# Nanobody design against the RUN domain of human RUFY3

Target sequence: DSDYAPLQQFFVVMEHCLKHGLKAKKTFLGQNKSFWGPLELVEKLVPEAAEITASVKDLPGLKTPVGRGRAWLRLALMQKKLSEYMKALINKKELLSEFYEPNALMMEEEGAIIAGLLVGLNVIDANFCMKGE

Starting nanobody, numbered sequentially rather than by an antibody scheme: QLQLVESGGGLVQPGGSLRLSCAASGFLFDYFALAWVRQPHGKGLEYIATINDNGSKTWYSDSVKGRFTISRDNAKNTLYLQMNSLKPEDTAMYYCAKTGGSDFELGEYDYKGQGTQVTVSS

Co-folded model of the target and the binder:
Amino acid sequence: DSDYAPLQQFFVVMEHCLKHGLKAKKTFLGQNKSFWGPLELVEKLVPEAAEITASVKDLPGLKTPVGRGRAWLRLALMQKKLSEYMKALINKKELLSEFYEPNALMMEEEGAIIAGLLVGLNVIDANFCMKGE
Amino acid sequence: QLQLVESGGGLVQPGGSLRLSCAASGFLFDYFALAWVRQPHGKGLEYIATINDNGSKTWYSDSVKGRFTISRDNAKNTLYLQMNSLKPEDTAMYYCAKTGGSDFELGEYDYKGQGTQVTVSS
């Protein structure tokens, strides 16, 4: 079933955390920041993520940052790499500070909320693996 | 603290050359695409050249294509603009700009420096 409710809930909460506290910048040209920015740069932290990032950029019809961000998260999950990539990202606060205000959920030093989401993802990943492969 | 400091501007005759530099600090320089923009007196900003995070992709406006070359040295946190065959129409304040991503395809520019003046007159 493509509508696995715990997975849908996970993505709703994950996107909320990724959106929370994004800097509300007026650029002198362009759009406000989105959560695609930090996801695009995960490849700087974990080079193998470049495959997912390139795939998202090559998808026809994905021309918005939000659409790319959503696709990236789902591809990373399908490759069973989402937890690894998110852990690398939340541990690089220097990078996150380019995108997030200091009070953002992504900027929490202990990352308790994000860590809780990743624990839930590991349970989902384990079930996914056991059923499919 | 994020800083972009442009230098290398000056007065030059038509047909001449200048090389602009932009010293960057306070951010992960090699993670982000960068650009040169210019503002002629009394006019709005014009994007003239962009370069992605590792320098493998560039873009130039039609007004400078073939005459200007953007480059970057990630070991020195420095962006460059080589300007050849300068014309009076190139007279402007030139700014270095930082994007919010590794590529410039979705075009989000969120900071520029103080600028360096380039004046081309006979």
């Amino acid at each position: 079933d493509s509508d696995y409710a715990p997975l849908q809930q996970f993505f709703v909460v994950m996107e909320h955390c990724l959106k929370h506290g994004l800097k509300a910048k007026k650029t002198f040209l362009g759009q406000n920041k989105s959560f695609w920015g930090p996801l695009e740069l995960v490849e700087k932290l974990v080079p193998e993520a470049a495959e997912i990032t390139a795939s998202v950029k090559d998808l026809p019809g994905l021309k918005t940052p939000v659409g790319r961000g959503r696709a990236w998260l789902r591809l990373a999950l399908m490759q069973k790499k989402l937890s690894e990539y998110m852990k690398a990202l939340i541990n690089k606060k220097e990078l996150l500070s380019e995108f997030y205000e200091p009070n953002a959920l992504m900027m929490e030093e202990e990352g308790a909320i994000i860590a809780g989401l990743l624990v839930g993802l590991n349970v989902i990943d384990a079930n996914f693996c056991m059923k499919g492969e | 603290q994020l800083q972009l400091v442009e230098s290398g501007g000056g007065l030059v005759q038509p047909g001449g050359s200048l090389r602009l530099s932009c010293a960057a600090s306070g951010f992960l320089f090699d993670y982000f695409a960068l650009a040169w923009v210019r503002q002629p007196h009394g006019k709005g900003l014009e994007y003239i050249a962009t370069i992605n995070d590792n320098g493998s992709k560039t873009w130039y406006s039609d007004s400078v294509k073939g005459r200007f070359t953007i480059s970057r040295d990630n070991a020195k946190n420095t962006l460059y603009l080589q300007m050849n065959s300068l014309k009076p129409e190139d007279t402007a304040m030139y700014y270095c700009a930082k994007t919010g991503g590794s590529d410039f395809e979705l075009g989000e520019y969120d900071y520029k420096g103080q600028g360096t003046q380039v004046t081309v007159s006979s």

All structures and effects on binding here were computed predictions, not measurements.

## The contacts around target Arg68 and Lys44

The first mutant, L106D, was predicted to bind far worse than the starting design. Binder Leu106 had rested against target Pro65 and Arg68. With aspartate there, the nanobody could not be placed reliably, leaving no new contacts to interpret.

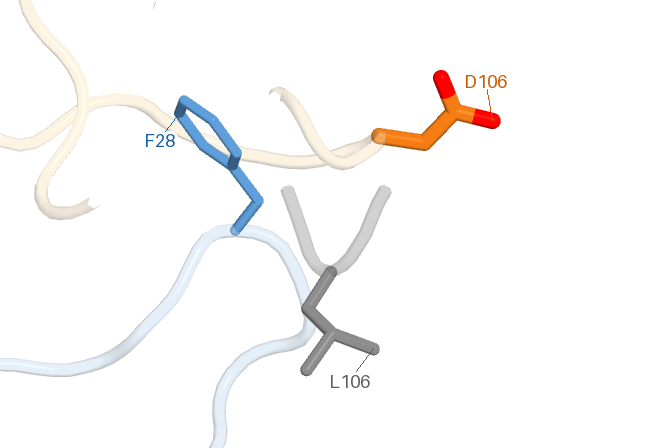
L106D near target Phe28, with the old binder overlaid on the new pose (old side chain gray, new orange, target blue). In every panel, a dashed line is a polar contact in that particular model; the text follows the consensus of the predictions, so the two can differ.

With Y31F, G101S and L106E, the modelled interaction was about the same, so the starting design remained the current lead. Binder Phe31 kept tyrosine's contacts with target Lys44 and Leu95 and added Leu45. Binder Ser101 hydrogen-bonded to target Glu40, while position 106 lost its packing. These gains and losses may have cancelled.

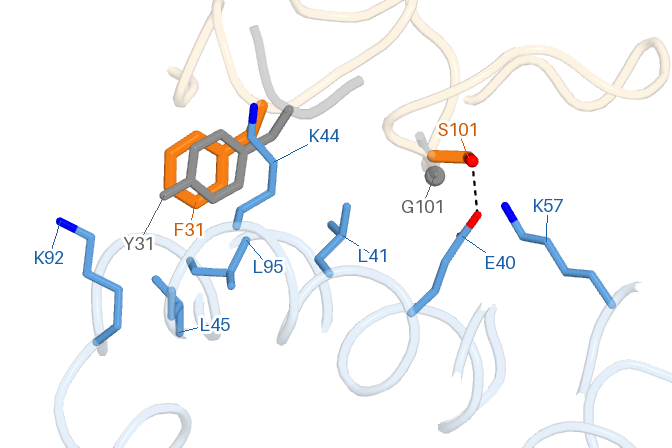
Y31F and G101S with target Glu40, Lys44, Leu45 and Leu95.

## Target Phe99 and the Phe28 loop

A33G, G100D and Y109F together gave slightly higher predicted affinity, and this mutant became the current lead. Binder Asp100 lay against target Phe99, which glycine had only grazed, and binder Phe109 reached target Leu29 as well as Phe28. Binder position 33 made no lasting contact either way. No single swap could be credited.

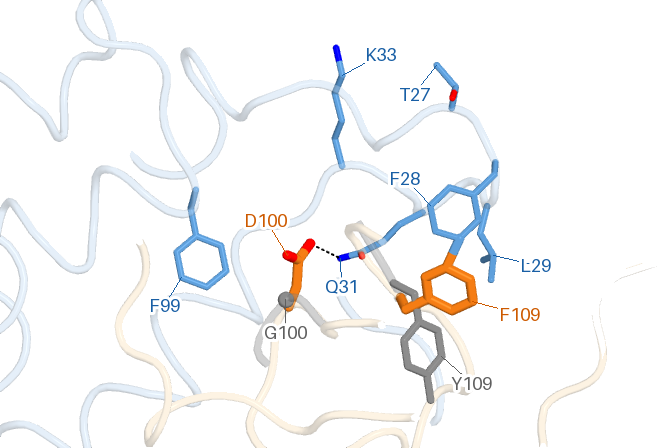
G100D and Y109F with target Phe28, Leu29 and Phe99.

Adding Y31F, E105G and F109Y made the modelled complex less stable, and the swaps were dropped. Binder Phe31 again gained target Leu45, but binder Gly105 lost glutamate's salt bridge to target Arg68, and binder Tyr109 touched target Leu29 without Phe28. Either loss could have contributed.

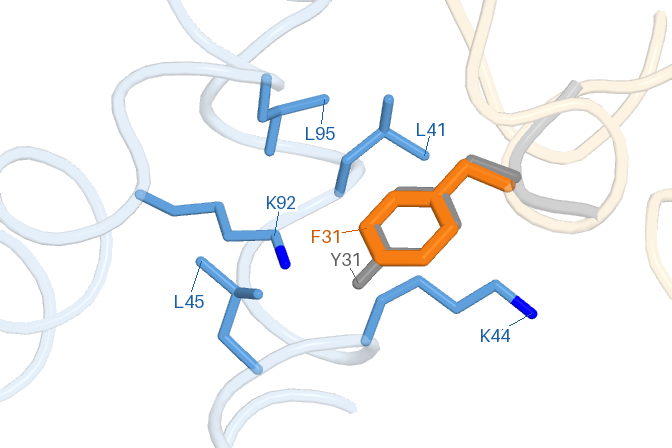
Y31F with target Lys44, Leu45 and Leu95.

The mutant with D100Y and E105L was a worse predicted binder than the current lead. Binder Tyr100 kept target Phe99, added Lys33 and hydrogen-bonded to the Ser34 backbone. However, uncharged binder Leu105 could not pair with target Arg68, again suggesting that this salt bridge mattered.

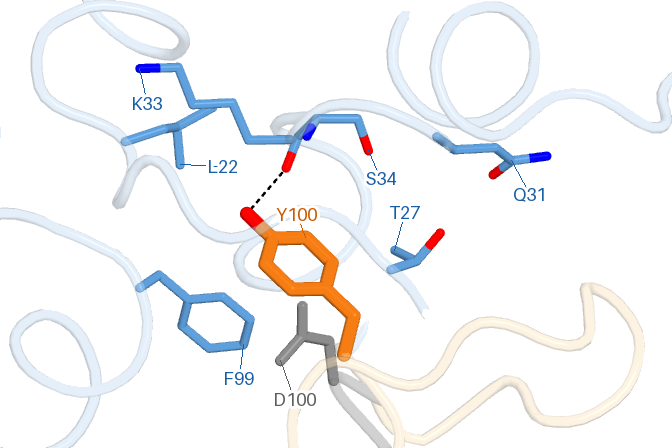
D100Y with target Lys33, Ser34 and Phe99.

For D100G with L106G, the computed verdict was impaired binding. Binder Gly100 only brushed target Phe99, and binder Gly106 lost leucine's contact with target Pro65. Two glycines may have both removed packing surface and loosened the binding loop.

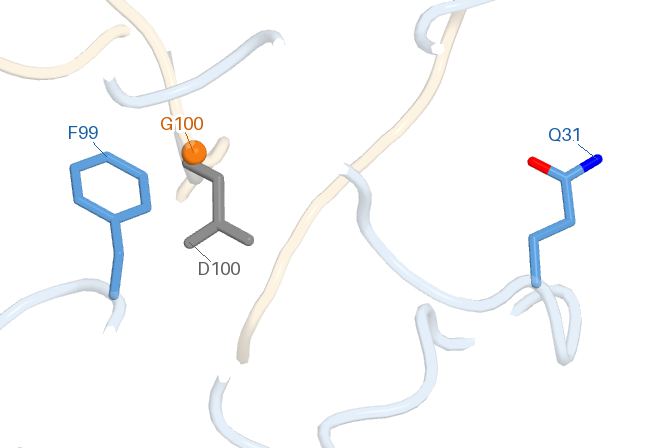
D100G with target Gln31 and Phe99.

With Y31M, D100I and D110H, the predicted interaction was weakened. Binder Met31 kept tyrosine's partners and His110 reached target Lys26, but binder Ile100 left target Phe99 for Lys25, Thr27 and Asn32. Removing two acidic residues beside this lysine-rich loop may have been costly. The current lead stood.

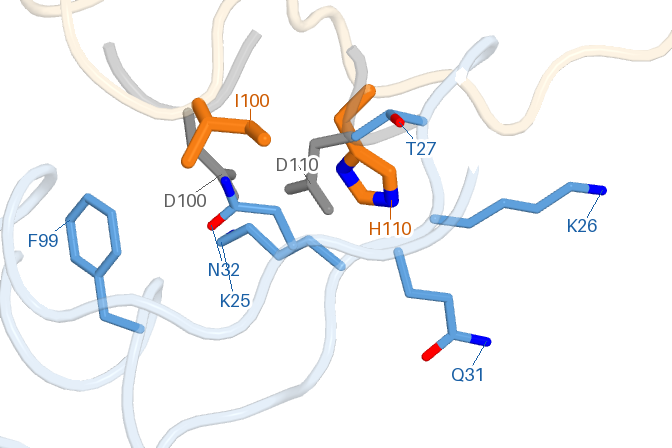
D100I and D110H with target Lys25, Lys26, Asn32 and Phe99.

## The surface from target Glu40 to Arg68

G101T alone raised the predicted affinity and joined the current lead. Binder Thr101 settled against target Glu40, which glycine had scarcely reached. A small, branched side chain probably filled space beside this helix, and may also have steadied the binder's loop.

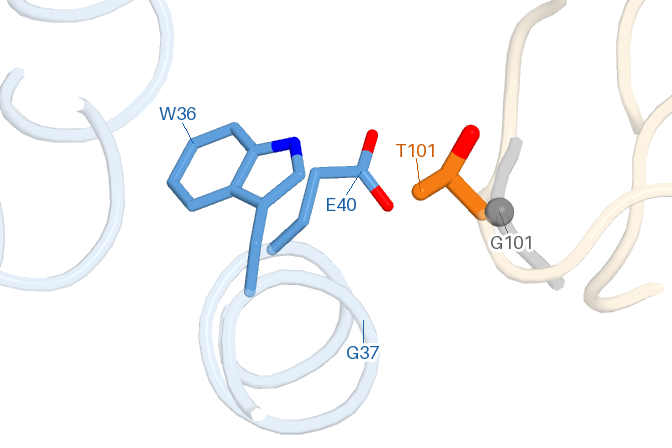
G101T with target Trp36, Gly37 and Glu40.

On this background, L106D made the modelled complex far less stable and was discarded. Binder Leu106 had contacted target Pro65 and Arg68, whereas the aspartate formed salt bridges to target Lys57 and Arg68. Elsewhere, binder Leu28 lost its backbone hydrogen bond to target Glu98, and binder Phe32 left target Phe99. The new charge pairs may have come at the expense of the wider fit.

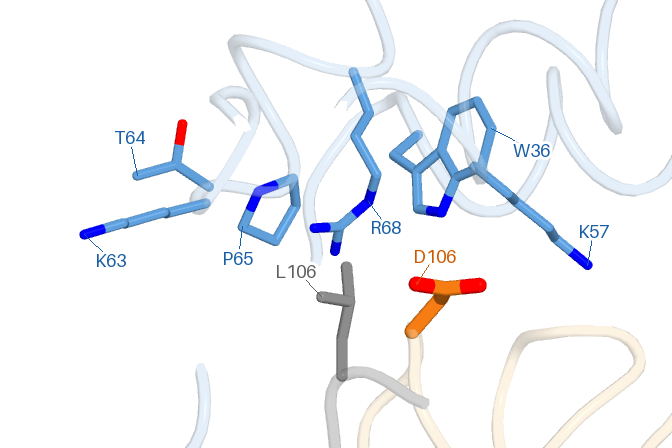
L106D with target Lys57, Pro65 and Arg68.

The mutant carrying D103Q, E108M and F109Y was a far worse predicted binder than the current lead. Binder Gln103 lost aspartate's salt bridge to target Lys57, while position 108 stayed against target Pro65. Binder Tyr109 still touched target Phe28 but traded a backbone hydrogen bond with it for a bond to the Thr27 backbone. Binder Asp100 also switched from target Lys33 to Lys25. A changed fit along this target loop may have hurt, though the contacts did not single out a cause.

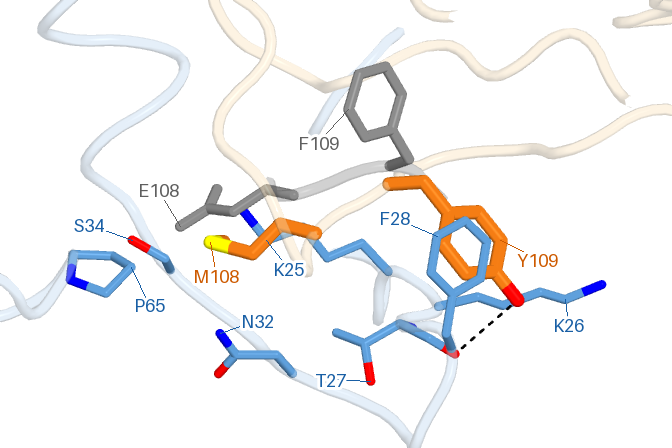
F109Y and E108M with target Thr27, Phe28 and Pro65.

## Target Leu95, Glu98 and their surroundings

For F32H with D103Q, the computed verdict was slightly improved binding, and both swaps entered the current lead. Binder Phe32 had touched target Leu41, Glu98 and Phe99; the more polar histidine kept only Glu98 but hydrogen-bonded to it. Neutral binder Gln103 gave up the salt bridge to target Lys57, but also removed a negative charge near target Glu40. Either trade could have helped.

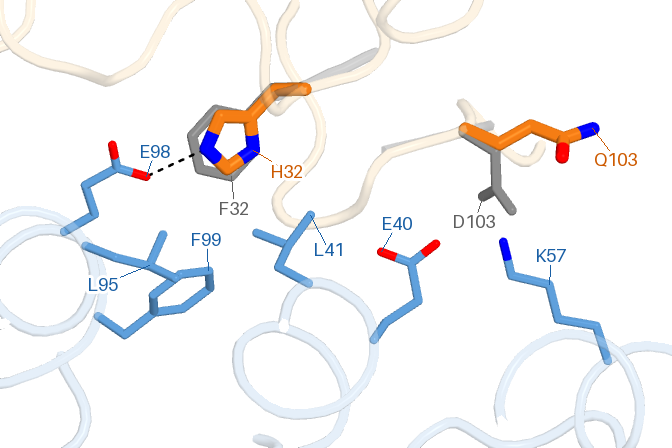
F32H and D103Q with target Glu40, Lys57 and Glu98.

With Y31E and F109I, the predicted interaction was greatly weakened, and no dependable placement emerged. Binder Tyr31 had nestled among target Leu41, Lys44, Leu45 and Leu95, and binder Phe109 against target Phe28. A charge in that leucine-rich patch was plausibly unfavorable, although the loss of the ring at binder position 109 could also have mattered.

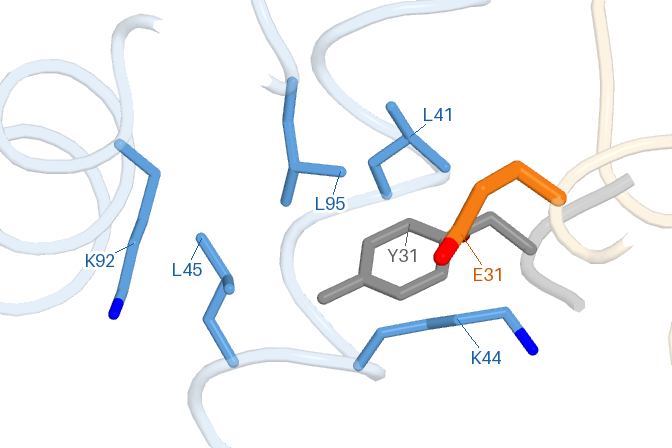
Y31E with target Leu41, Lys44, Leu45 and Leu95.

F27L, H32K and F109L gave far lower predicted affinity than the current lead, again without a reliable binding arrangement. The swaps removed three rings from the binder: Phe27 and His32 had met target Glu98, and binder Phe109 had met target Phe28. Lysine's potential to pair with glutamate apparently did not compensate.

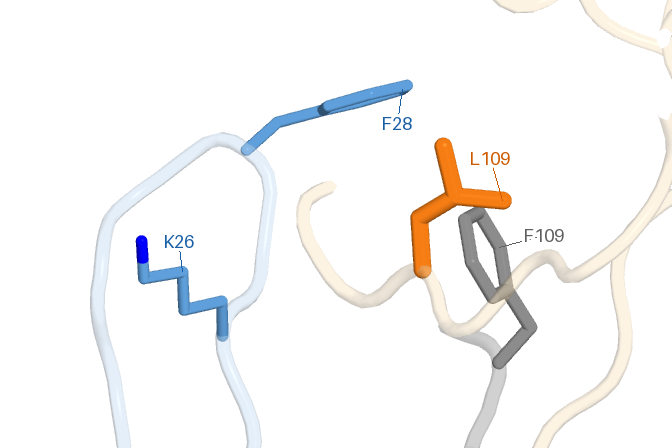
F109L with target Lys26 and Phe28.

Adding H32F, D100F and E105D made the modelled complex far less stable. Binder Asp105 preserved the salt bridge to target Arg68. However, binder Phe32 lost the hydrogen bond to target Glu98, and binder Phe100 lost the salt bridge to target Lys25 while still touching Phe99. Earlier leads had tolerated Phe32, so suspicion fell more on the bulky, uncharged Phe100, though it was not tested alone.

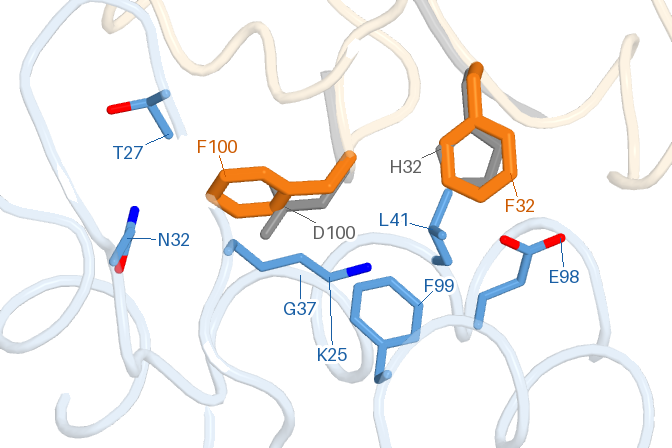
D100F and H32F with target Lys25, Glu98 and Phe99.

The mutant with L28S and T101F was a far worse predicted binder than the current lead. Binder Ser28 gained a hydrogen bond to target Glu98 but lost leucine's packing against Glu94 and Leu95. Binder Phe101 spread beyond target Glu40 onto Trp36 and Gly37, while binder Asp30 lost its backbone hydrogen bond to target Lys44. Lost hydrophobic contact, crowding by the new ring, or both may have been responsible.

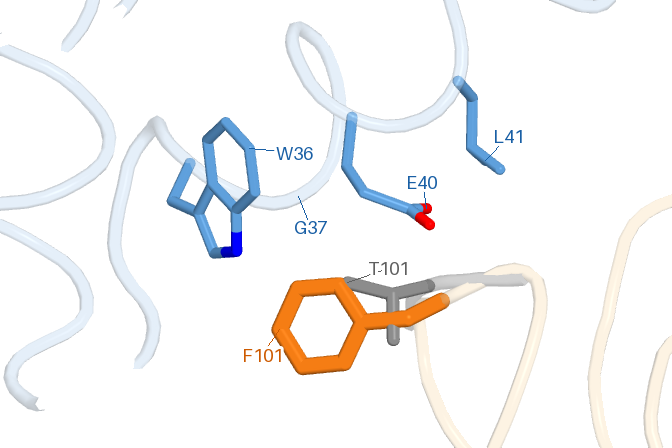
T101F with target Trp36, Gly37 and Glu40.

## The whole interface

The best design carried F32H, A33G, G100D, G101T, D103Q and Y109F. It was predicted to bind far better than the starting nanobody, with moderate confidence in the modelled interface.

Final sequence: QLQLVESGGGLVQPGGSLRLSCAASGFLFDYHGLAWVRQPHGKGLEYIATINDNGSKTWYSDSVKGRFTISRDNAKNTLYLQMNSLKPEDTAMYYCAKTDTSQFELGEFDYKGQGTQVTVSS

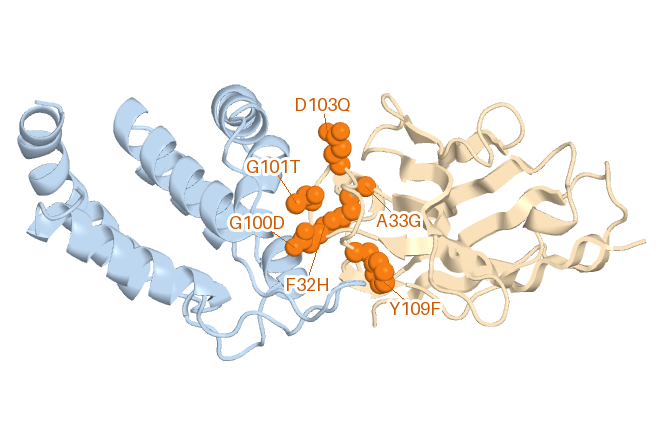
The final complex, with the target pale blue, the binder pale orange and side chains that differ from the start as orange spheres.

The predictions favored hydrophobic side chains at three binder positions: Leu28 against target Glu94 and Leu95, Tyr31 among the target's leucines, and binder Phe109 against target Phe28. Around these, they favored acidic binder residues at 100 and 105, facing target Lys25 and Arg68, and a hydrogen-bonding histidine at 32, facing target Glu98. Binder Asp30 and Asp53 held target Lys44, and binder Ser102 bonded to target Glu40, but none of the three was varied. Threonine at binder position 101, also against target Glu40, was the only gain isolated by a single swap.

The clearest thing to avoid was aspartate at binder position 106, even when it formed salt bridges, although glutamate there was tolerated in one combination. With less certainty, because the swaps came in groups, the predictions also disfavored a charge at binder position 31, loss of the ring at 109, loss of the acid at 105, serine at 28, and bulky hydrophobic side chains at 100 or 101.